The target was the disulfide bond formation protein DsbA from Massilia, a member of a family that introduces disulfides into exported bacterial proteins. The site was a mostly helical surface with adjoining loops, including the C-terminal end of the chain.

Target sequence: MPAIVSIHQDDHMIGSRDATIVLIEYGDYQCPYCRRAHAAVKHLQRRLGKQLLFAYRHFPLTNMHPYAEMAAEAAEAAGVQGRFWDMHDALFALQPQFGPHLVADLADRMEIDHDQLLDDLKRRRFQPVVERMAAEGTHLGAARTPTFFINGERHTGDSDEASLATAIMRFVA

Starting nanobody (VHH) sequence: QVQLQESGGGLVQAGGSLRLSCAASGNISSFPLIGWYRQAPGKEREFVAAIFRDGDTIYADSVKGRFTISRDNAKNTVYLQMNSLKPEDTAVYYCASLPLLYWGQGTQVTVSS

The predicted pose of the binder on its target:
């Protein structure tokens, strides 16, 4: 029996703790499939409301995506300044264009401390957190991005909204 | 507590049509998603189709193009129009909401060859 993947108290999450459906994503800010899945998740959040709890975890594919780990660390750095989800959304919105200089510009737009964010990246302050999430994802069976878990079970279908919604409805059954 | 009641099943020849109804005792707009499921003898219950509060629909691959789910909020009813029926569609059909309140008794659909 594979281990049930569950929410941790330190997860980045949106939604109600009373939600019937818990959706966990292991993702990569440079992955085009993850950018498309980001839109699907946004639509599901609007449509399911309090019935969906969403958490995002880092799984940067560093051999393929040269800036993915830096982006994950930037989201964590923004997170300690209260802006994780703003940075998360911005990184997917600007995916083809982002690099080190764009992250500094994004910090300014979010009114977070630009110098602190750049220092966090330079010192690799959040590399251990990102590495731990990626190792956990590998251990739990994430082999590619995006990998979704729905109520603790790994989703093996496509990551578009219809496929995720269909998989969610199977847990009602 | 809102209750959902299935009706409209019956015996039909292959290629025929049936319309199932899922009548609610209360406001169906209180649920973000309402769907149809089916269970054939000896098989697990499987998803058939669902409709979001805003009217968007999702379908299982096996019924796409043949079945249409719809809703009438004034009547608090969700419908499943089943066309081009096959013997493989034979099952007890259930309607259910997200979140699930309960499974009803369902309505039997039998498609003869």
């Amino acid at each position: 029996m594979p281990a049930i993947v569950s929410i941790h108290q330190d997860d980045h999450m949106i939604g109600s703790r009373d939600a019937t459906i818990v959706l966990i994503e292991y993702g990569d800010y440079q992955c085009p499939y993850c950018r498309r899945a980001h839109a699907a998740v946004k639509h599901l959040q609007r449509r399911l409301g309090k019935q969906l709890l969403f958490a995002y975890r880092h799984f940067p594919l560093t051999n393929m995506h040269p800036y993915a780990e830096m982006a994950a660390e930037a989201a964590e750095a923004a997170g300690v300044q209260g802006r994780f989800w703003d940075m998360h959304d911005a990184l997917f919105a600007l995916q083809p264009q982002f690099g080190p200089h764009l992250v500094a510009d994004l910090a300014d737009r979010m009114e977070i401390d630009h110098d602190q964010l750049l220092d966090d990246l330079k010192r690799r302050r959040f590399q251990p957190v990102v590495e731990r999430m990626a190792a956990e994802g590998t251990h739990l069976g994430a082999a590619r991005t995006p990998t979704f878990f729905i109520n603790g079970e790994r989703h093996t279908g496509d990551s578009d909204e219809a496929s995720l919604a269909t998989a969610i409805m199977r847990f009602v059954a | 507590q809102v209750q959902l009641q299935e009706s409209g099943g019956g015996l039909v020849q292959a290629g025929g049509s049936l319309r199932l109804s899922c009548a609610a005792s209360g406001n169906i707009s209180s649920f973000p998603l309402i769907g149809w499921y089916r269970q054939a003898p000896g098989k697990e219950r499987e998803f058939v189709a669902a409709i979001f509060r805003d009217g968007d629909t999702i379908y299982a691959d096996s019924v796409k193009g043949r079945f249409t789910i719809s809703r009438d909020n004034a009547k608090n009813t969700v419908y499943l129009q089943m066309n081009s029926l096959k013997p493989e569609d034979t099952a007890v059909y259930y309607c259910a909401s997200l979140p699930l309140l309960y499974w009803g008794q369902g309505t039997q659909v039998t498609v003869s060859s």

Nothing was measured in a lab: the structures were predicted, and each outcome was judged from the computed interface. Residues are numbered sequentially along each chain, not by an antibody scheme.

In the starting model, the binder's Leu33, Tyr37, Phe47 and Ala50 gathered around target Met169, while Ile58 lay on target Ala162 and Ala165. From CDR2, Phe52 rested against target Arg47, and Asp54 and Asp56 formed salt bridges with it. Pro32 in CDR1 met target Leu48, and CDR3 reached target Gln51 and Val172.

## Variant 1: position 32

With glutamate in place of the binder's Pro32, predicted affinity fell sharply from that of the starting design. The CDR1 proline had rested on target Leu48, and the variant could not be placed reliably. A charged group probably suited that hydrophobic neighbor poorly, and the loop may also have missed the stiffness of proline.

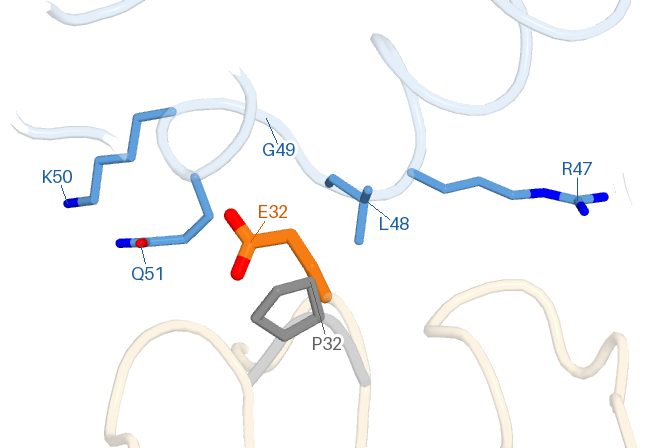
Glutamate (orange) in place of Pro32 (gray), with target residues Arg47 to Gln51 in blue. Throughout, dashed lines are the polar contacts of just the one model drawn; the text goes by what most predictions agree on, which may be fewer bonds.

## Variant 2: position 100

Phenylalanine in place of Leu100 in CDR3 was strongly disfavored by the calculation. Leucine had made a nonpolar contact with target Val172, and no dependable binding mode emerged with phenylalanine. Both are hydrophobic, so the size or flat shape of the ring was the likelier problem.

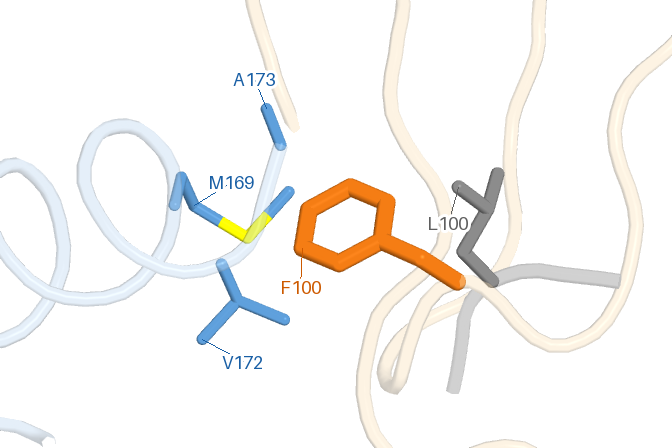
Phenylalanine in place of Leu100, with target Met169, Val172 and Ala173.

## Variant 3: position 100

Proline in place of Leu100 gave a much poorer predicted binder, whose position on the target was uncertain. Proline may have been too short to reach target Val172 as leucine had, or its restricted backbone may have distorted CDR3.

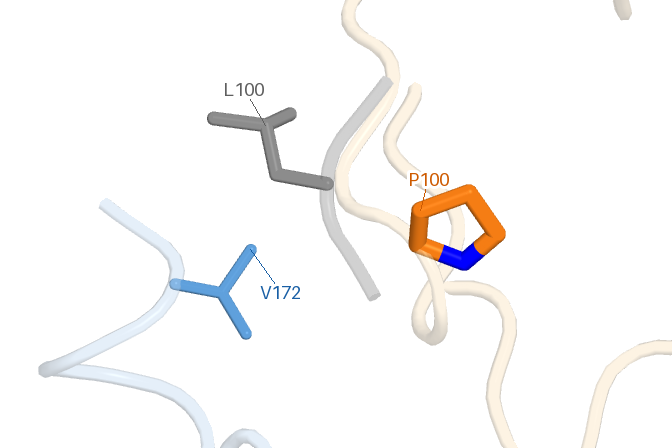
Proline in place of Leu100, overlaid on the earlier pose beside target Val172.

## Variant 4: position 58

Histidine in place of Ile58 in CDR2 made the modelled interface deteriorate badly. Isoleucine had covered Ala162 and Ala165 on a target helix, and the variant yielded no trustworthy complex. Alanine side chains offer no hydrogen-bond partners, which may explain why a polar ring fared poorly.

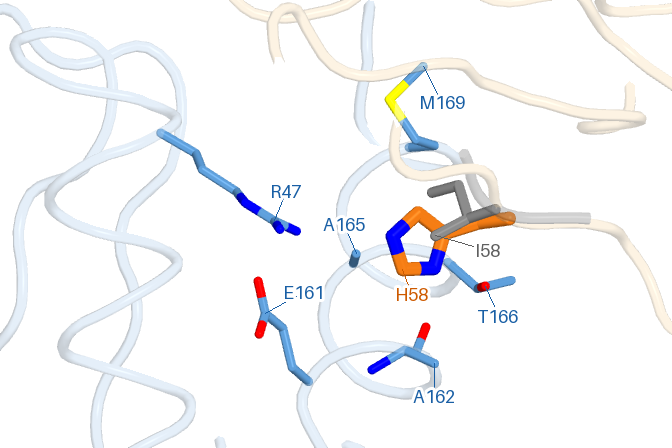
Histidine in place of Ile58, near target Ala162, Ala165, Thr166 and Met169.

## Variant 5: position 56

Asparagine in place of Asp56 in CDR2 was predicted to be highly deleterious. Aspartate had lain against target Arg47 and formed a salt bridge with it, whereas the variant had no well-defined placement. Asparagine is similar in size but neutral, so it probably gave up the charge pairing and added nothing in return.

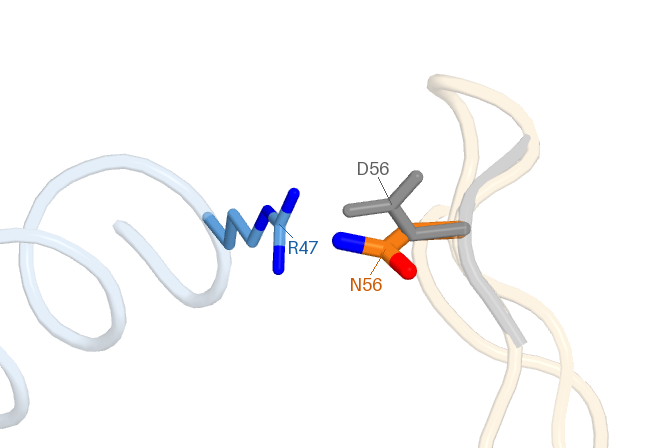
Asparagine in place of Asp56, overlaid on the earlier pose beside target Arg47.

## Variant 6: position 33

With alanine in place of Leu33 in CDR1, predicted affinity rose. Alanine touched target Met169, as leucine had. Elsewhere, binder Phe47 gained contact with target Arg170, Phe52 with target Leu48 and Ile58 with target Thr166, while Tyr37 stopped packing against Met169. The smaller side chain may have relieved crowding and let its neighbors settle closer. This became the best design so far, and Ala33 was carried forward.

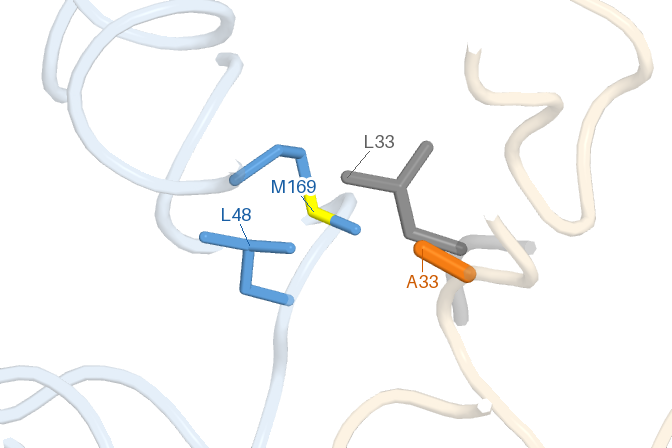
Alanine in place of Leu33, with target Leu48 and Met169.

## Variant 7: position 99

Serine in place of Pro99 in CDR3 was disfavored relative to the Ala33 design. Proline had sat against target Gln51, which serine only grazed. Binder Leu98 gained a backbone hydrogen bond to target Thr20 and contact with Ile21, and binder Trp103 reached target Val172. These gains apparently did not make up for the proline's packing or its control of loop shape.

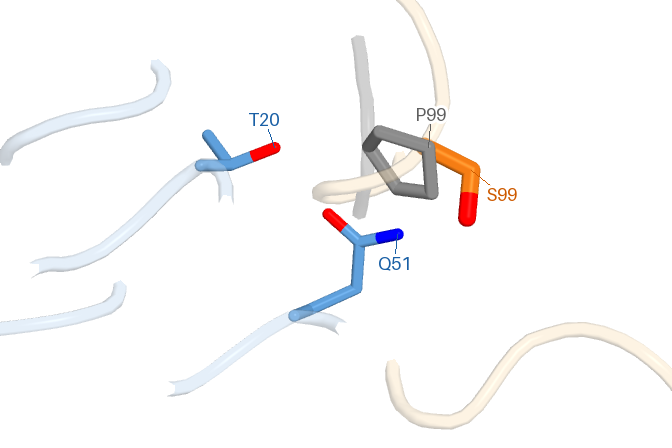
Serine in place of Pro99, with target Thr20 and Gln51.

## Variant 8: position 52

Predicted affinity fell with tryptophan in place of Phe52. In the best design so far, this CDR2 phenylalanine lay among target Arg47, Leu48, Ala165 and Met169. Tryptophan traded Ala165 for Leu44 and kept the others. Binder Leu101 picked up target Val172, but Ala33 lost target Met169, and Leu98 lost target Thr20 and Gln51. The larger ring seemed to fit only by shifting other parts of the interface.

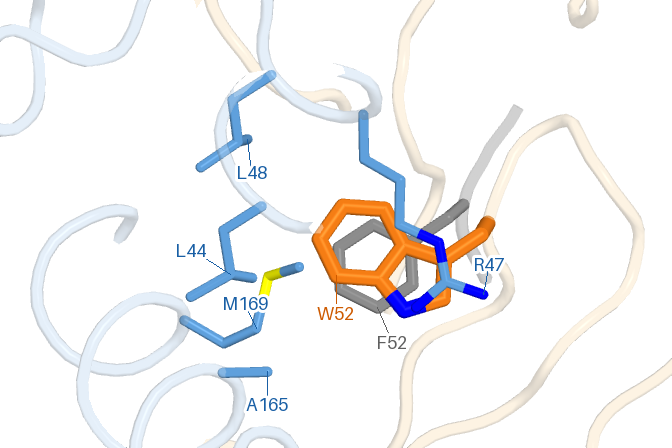
Tryptophan in place of Phe52, with target Leu44, Arg47, Leu48, Ala165 and Met169.

## Variant 9: position 58

Valine in place of the binder's Ile58 produced a better predicted binder. Isoleucine had by now been pressing on target Ala165, Thr166 and Met169, while valine only brushed these and Ala162. The contacts did not explain the gain, though a shorter side chain that stayed nonpolar and branched may have eased a tight fit. The best design so far now carried Ala33 and Val58.

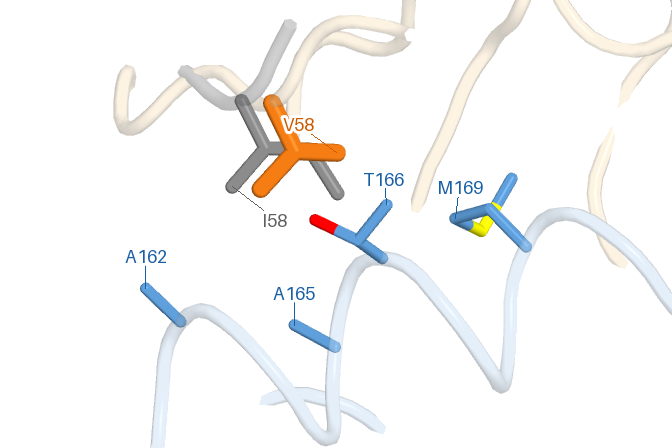
Valine in place of Ile58, with target Ala162, Ala165, Thr166 and Met169.

## Variant 10: position 32

The modelled interface deteriorated greatly with serine in place of the binder's Pro32. Serine kept the contact with target Leu48, formed a hydrogen bond to its backbone and also met Gln51, while binder Tyr37 lost target Val172. These changes hardly accounted for so large a drop. A more flexible CDR1 was one possible cause, and the new hydrogen bond did not offset the cost.

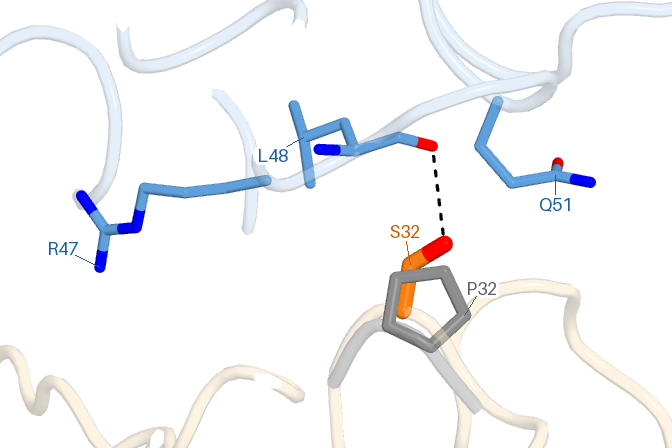
Serine in place of Pro32, with target Arg47, Leu48 and Gln51.

## Variant 11: position 32

Leucine in place of the binder's Pro32 was heavily disfavored by the calculation. Although leucine could in principle pack against target Leu48 as proline had, no reliable complex was found. Charged, polar and hydrophobic replacements had now all fared badly, suggesting that the compact ring and backbone constraint of proline were what mattered.

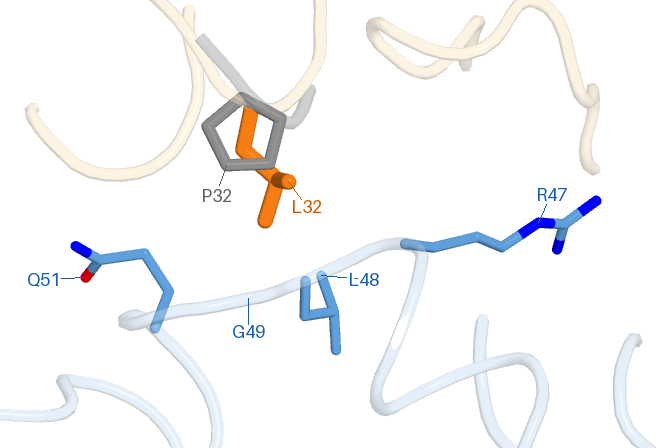
Leucine in place of Pro32, with target Arg47, Leu48, Gly49 and Gln51.

## Variant 12: position 54

With asparagine in place of Asp54 in CDR2, predicted affinity fell steeply. Aspartate had formed a salt bridge with target Arg47, and the variant's binding mode was left unresolved. Because the mutation nearly preserved shape, the lost negative charge was the most likely cause.

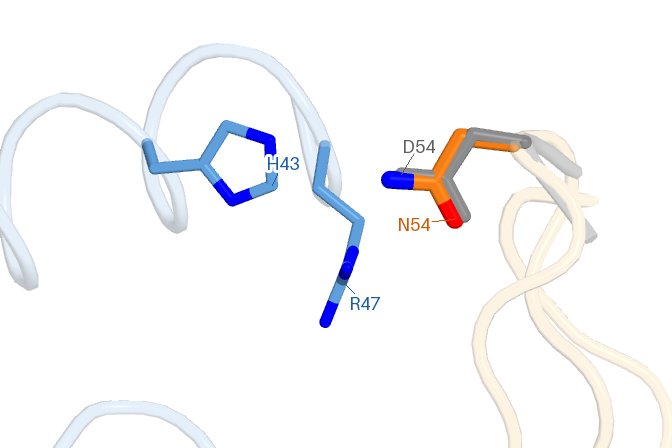
Asparagine in place of Asp54, overlaid on the earlier pose with target His43 and Arg47.

## Variant 13: position 52

Tyrosine in place of the binder's Phe52 made a far poorer predicted binder. The nanobody was modelled in a different pose, with the ring moved away from target Arg47, Leu48, Ala165 and Met169. It lay instead against target Val80, Gln116, Asp120, Arg125 and Phe126, with a hydrogen bond to Asp120. The original, largely nonpolar pocket may have had neither room nor a partner for the added hydroxyl.

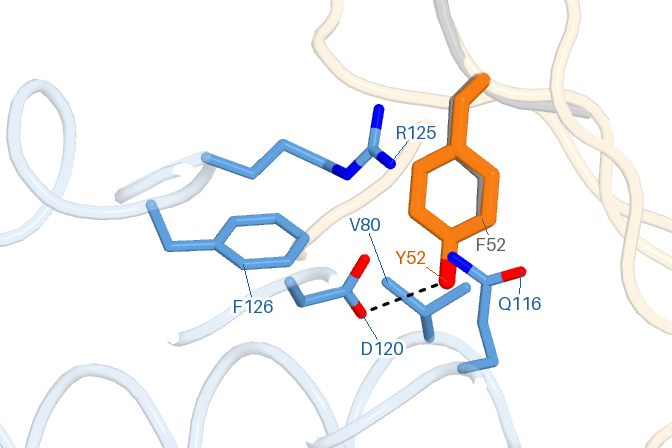
Tyrosine in place of Phe52, with the earlier binder overlaid on the new pose near target Val80, Gln116, Asp120, Arg125 and Phe126.

## Variant 14: position 52

Isoleucine in place of the binder's Phe52 was predicted to be severely deleterious, and no convincing pose remained. Isoleucine is hydrophobic, but its shorter, branched side chain probably could not span target Arg47, Leu48, Ala165 and Met169 as the flat ring had.

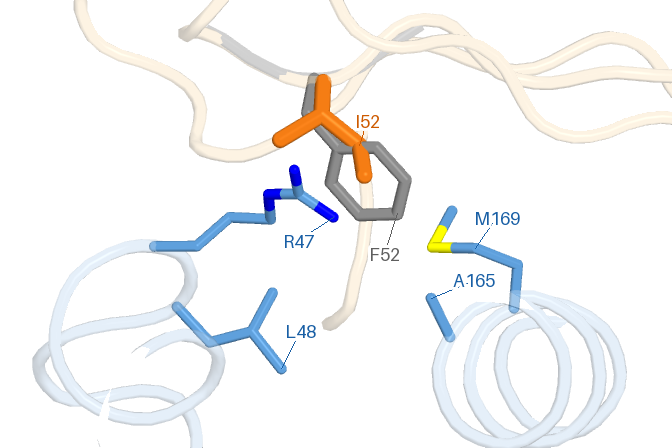
Isoleucine in place of Phe52, overlaid on the earlier pose with target Arg47, Leu48, Ala165 and Met169.

## Variant 15: position 54

The calculation strongly disfavored threonine in place of the binder's Asp54. The variant could not be positioned with any certainty. Threonine can form hydrogen bonds but cannot reproduce the salt bridge to target Arg47, so this result, like that for asparagine, pointed to a need for the carboxylate.

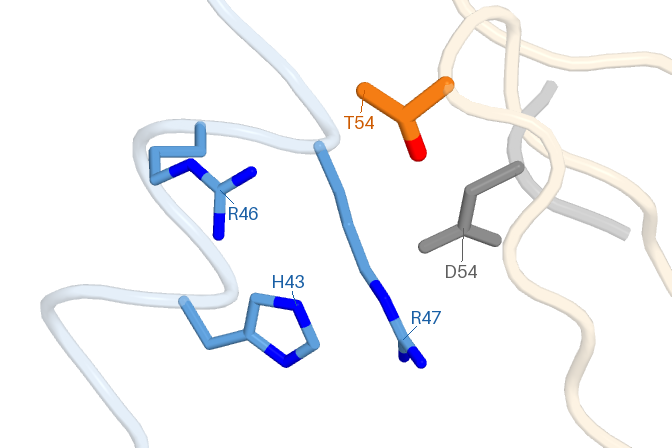
Threonine in place of Asp54, with target His43, Arg46 and Arg47.

## Variant 16: position 98

Aspartate in place of Leu98 in CDR3 caused a large fall in predicted affinity. Leucine had stretched between target Thr20, Gln51, Met169 and Val172, and the variant gave no credible arrangement. A short, charged side chain would probably cover less of this surface and be costly to bury against methionine and valine.

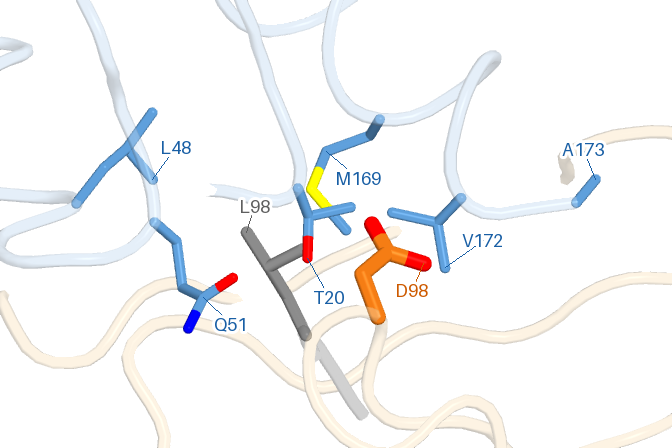
Aspartate in place of Leu98, overlaid on the earlier pose near target Thr20, Gln51, Met169 and Val172.

## Variant 17: position 52

With glutamate in place of the binder's Phe52, the modelled interface deteriorated drastically, leaving the pose in doubt. Glutamate might have paired with target Arg47, but phenylalanine had also covered Leu48, Ala165 and Met169. The position appeared to need nonpolar packing more than another charge near the arginine.

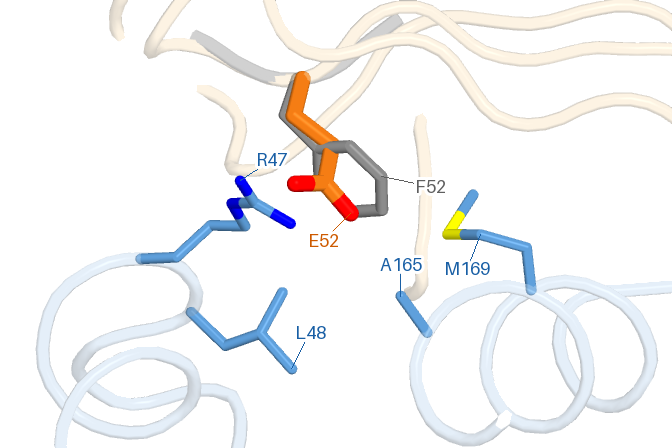
Glutamate in place of Phe52, overlaid on the earlier pose with target Arg47, Leu48, Ala165 and Met169.

## Variant 18: position 56

Tryptophan in place of Asp56 in CDR2 was predicted to be beneficial. The salt bridge from this position to target Arg47 was gone, but the indole still lay against the arginine and extended to target Glu161, Ala162 and Ala165. Binder Val58 also gained packing with target Ala162, and Trp103 with target Val172. Unlike asparagine, tryptophan seemed to repay the lost charge with a broad contact surface, while binder Asp54 kept its own salt bridge. The mutation was retained.

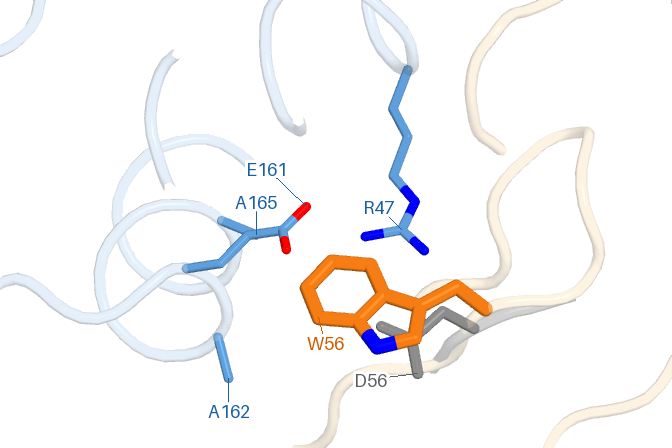
Tryptophan in place of Asp56, with target Arg47, Glu161, Ala162 and Ala165.

## The resulting design

The best design overall was variant 18, with alanine in place of Leu33, tryptophan in place of Asp56 and valine in place of Ile58. It was a far better predicted binder than the starting nanobody, and its interface was modelled with confidence.

Final sequence: QVQLQESGGGLVQAGGSLRLSCAASGNISSFPAIGWYRQAPGKEREFVAAIFRDGWTVYADSVKGRFTISRDNAKNTVYLQMNSLKPEDTAVYYCASLPLLYWGQGTQVTVSS

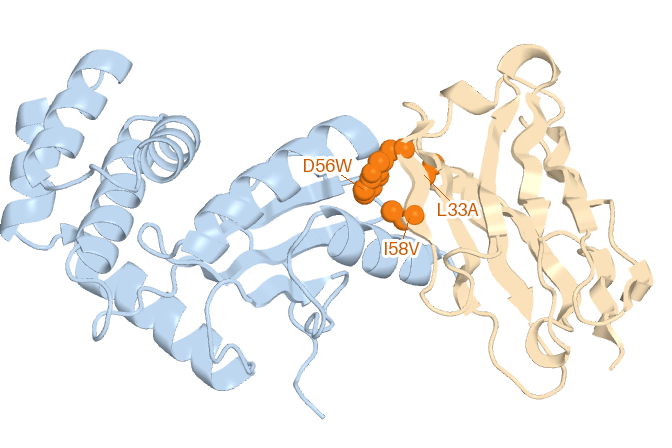
The whole final complex, with the target in pale blue, the binder in pale orange and the mutated side chains Ala33, Trp56 and Val58 as orange spheres.

## What the predictions favored

The predictions favored a mostly nonpolar interface centered on target Met169, which was enclosed by the binder's Ala33, Phe47, Ala50, Phe52 and Leu98 and hydrogen-bonded through its backbone to Tyr37. Tyr37, Phe47, Ala50 and Trp103 all made contacts but were never mutated, so their preferences remained untested.

Around target Arg47, the calculation preferred a negative charge at binder position 54, phenylalanine at 52 and a broad aromatic side chain at 56. Small nonpolar residues did best at 33 and 58, as alanine and valine. Prolines were favored at 32 and 99, facing target Leu48 and Gln51, and leucines at 98 and 100, against target Val172.

The predictions argued against replacing either proline, introducing charged or polar groups at 52, 58 or 98, and altering the shape of Phe52 or Leu100, even with another hydrophobic residue. Removing a salt bridge to target Arg47 was also disfavored, except where tryptophan at binder position 56 supplied wider packing in its place.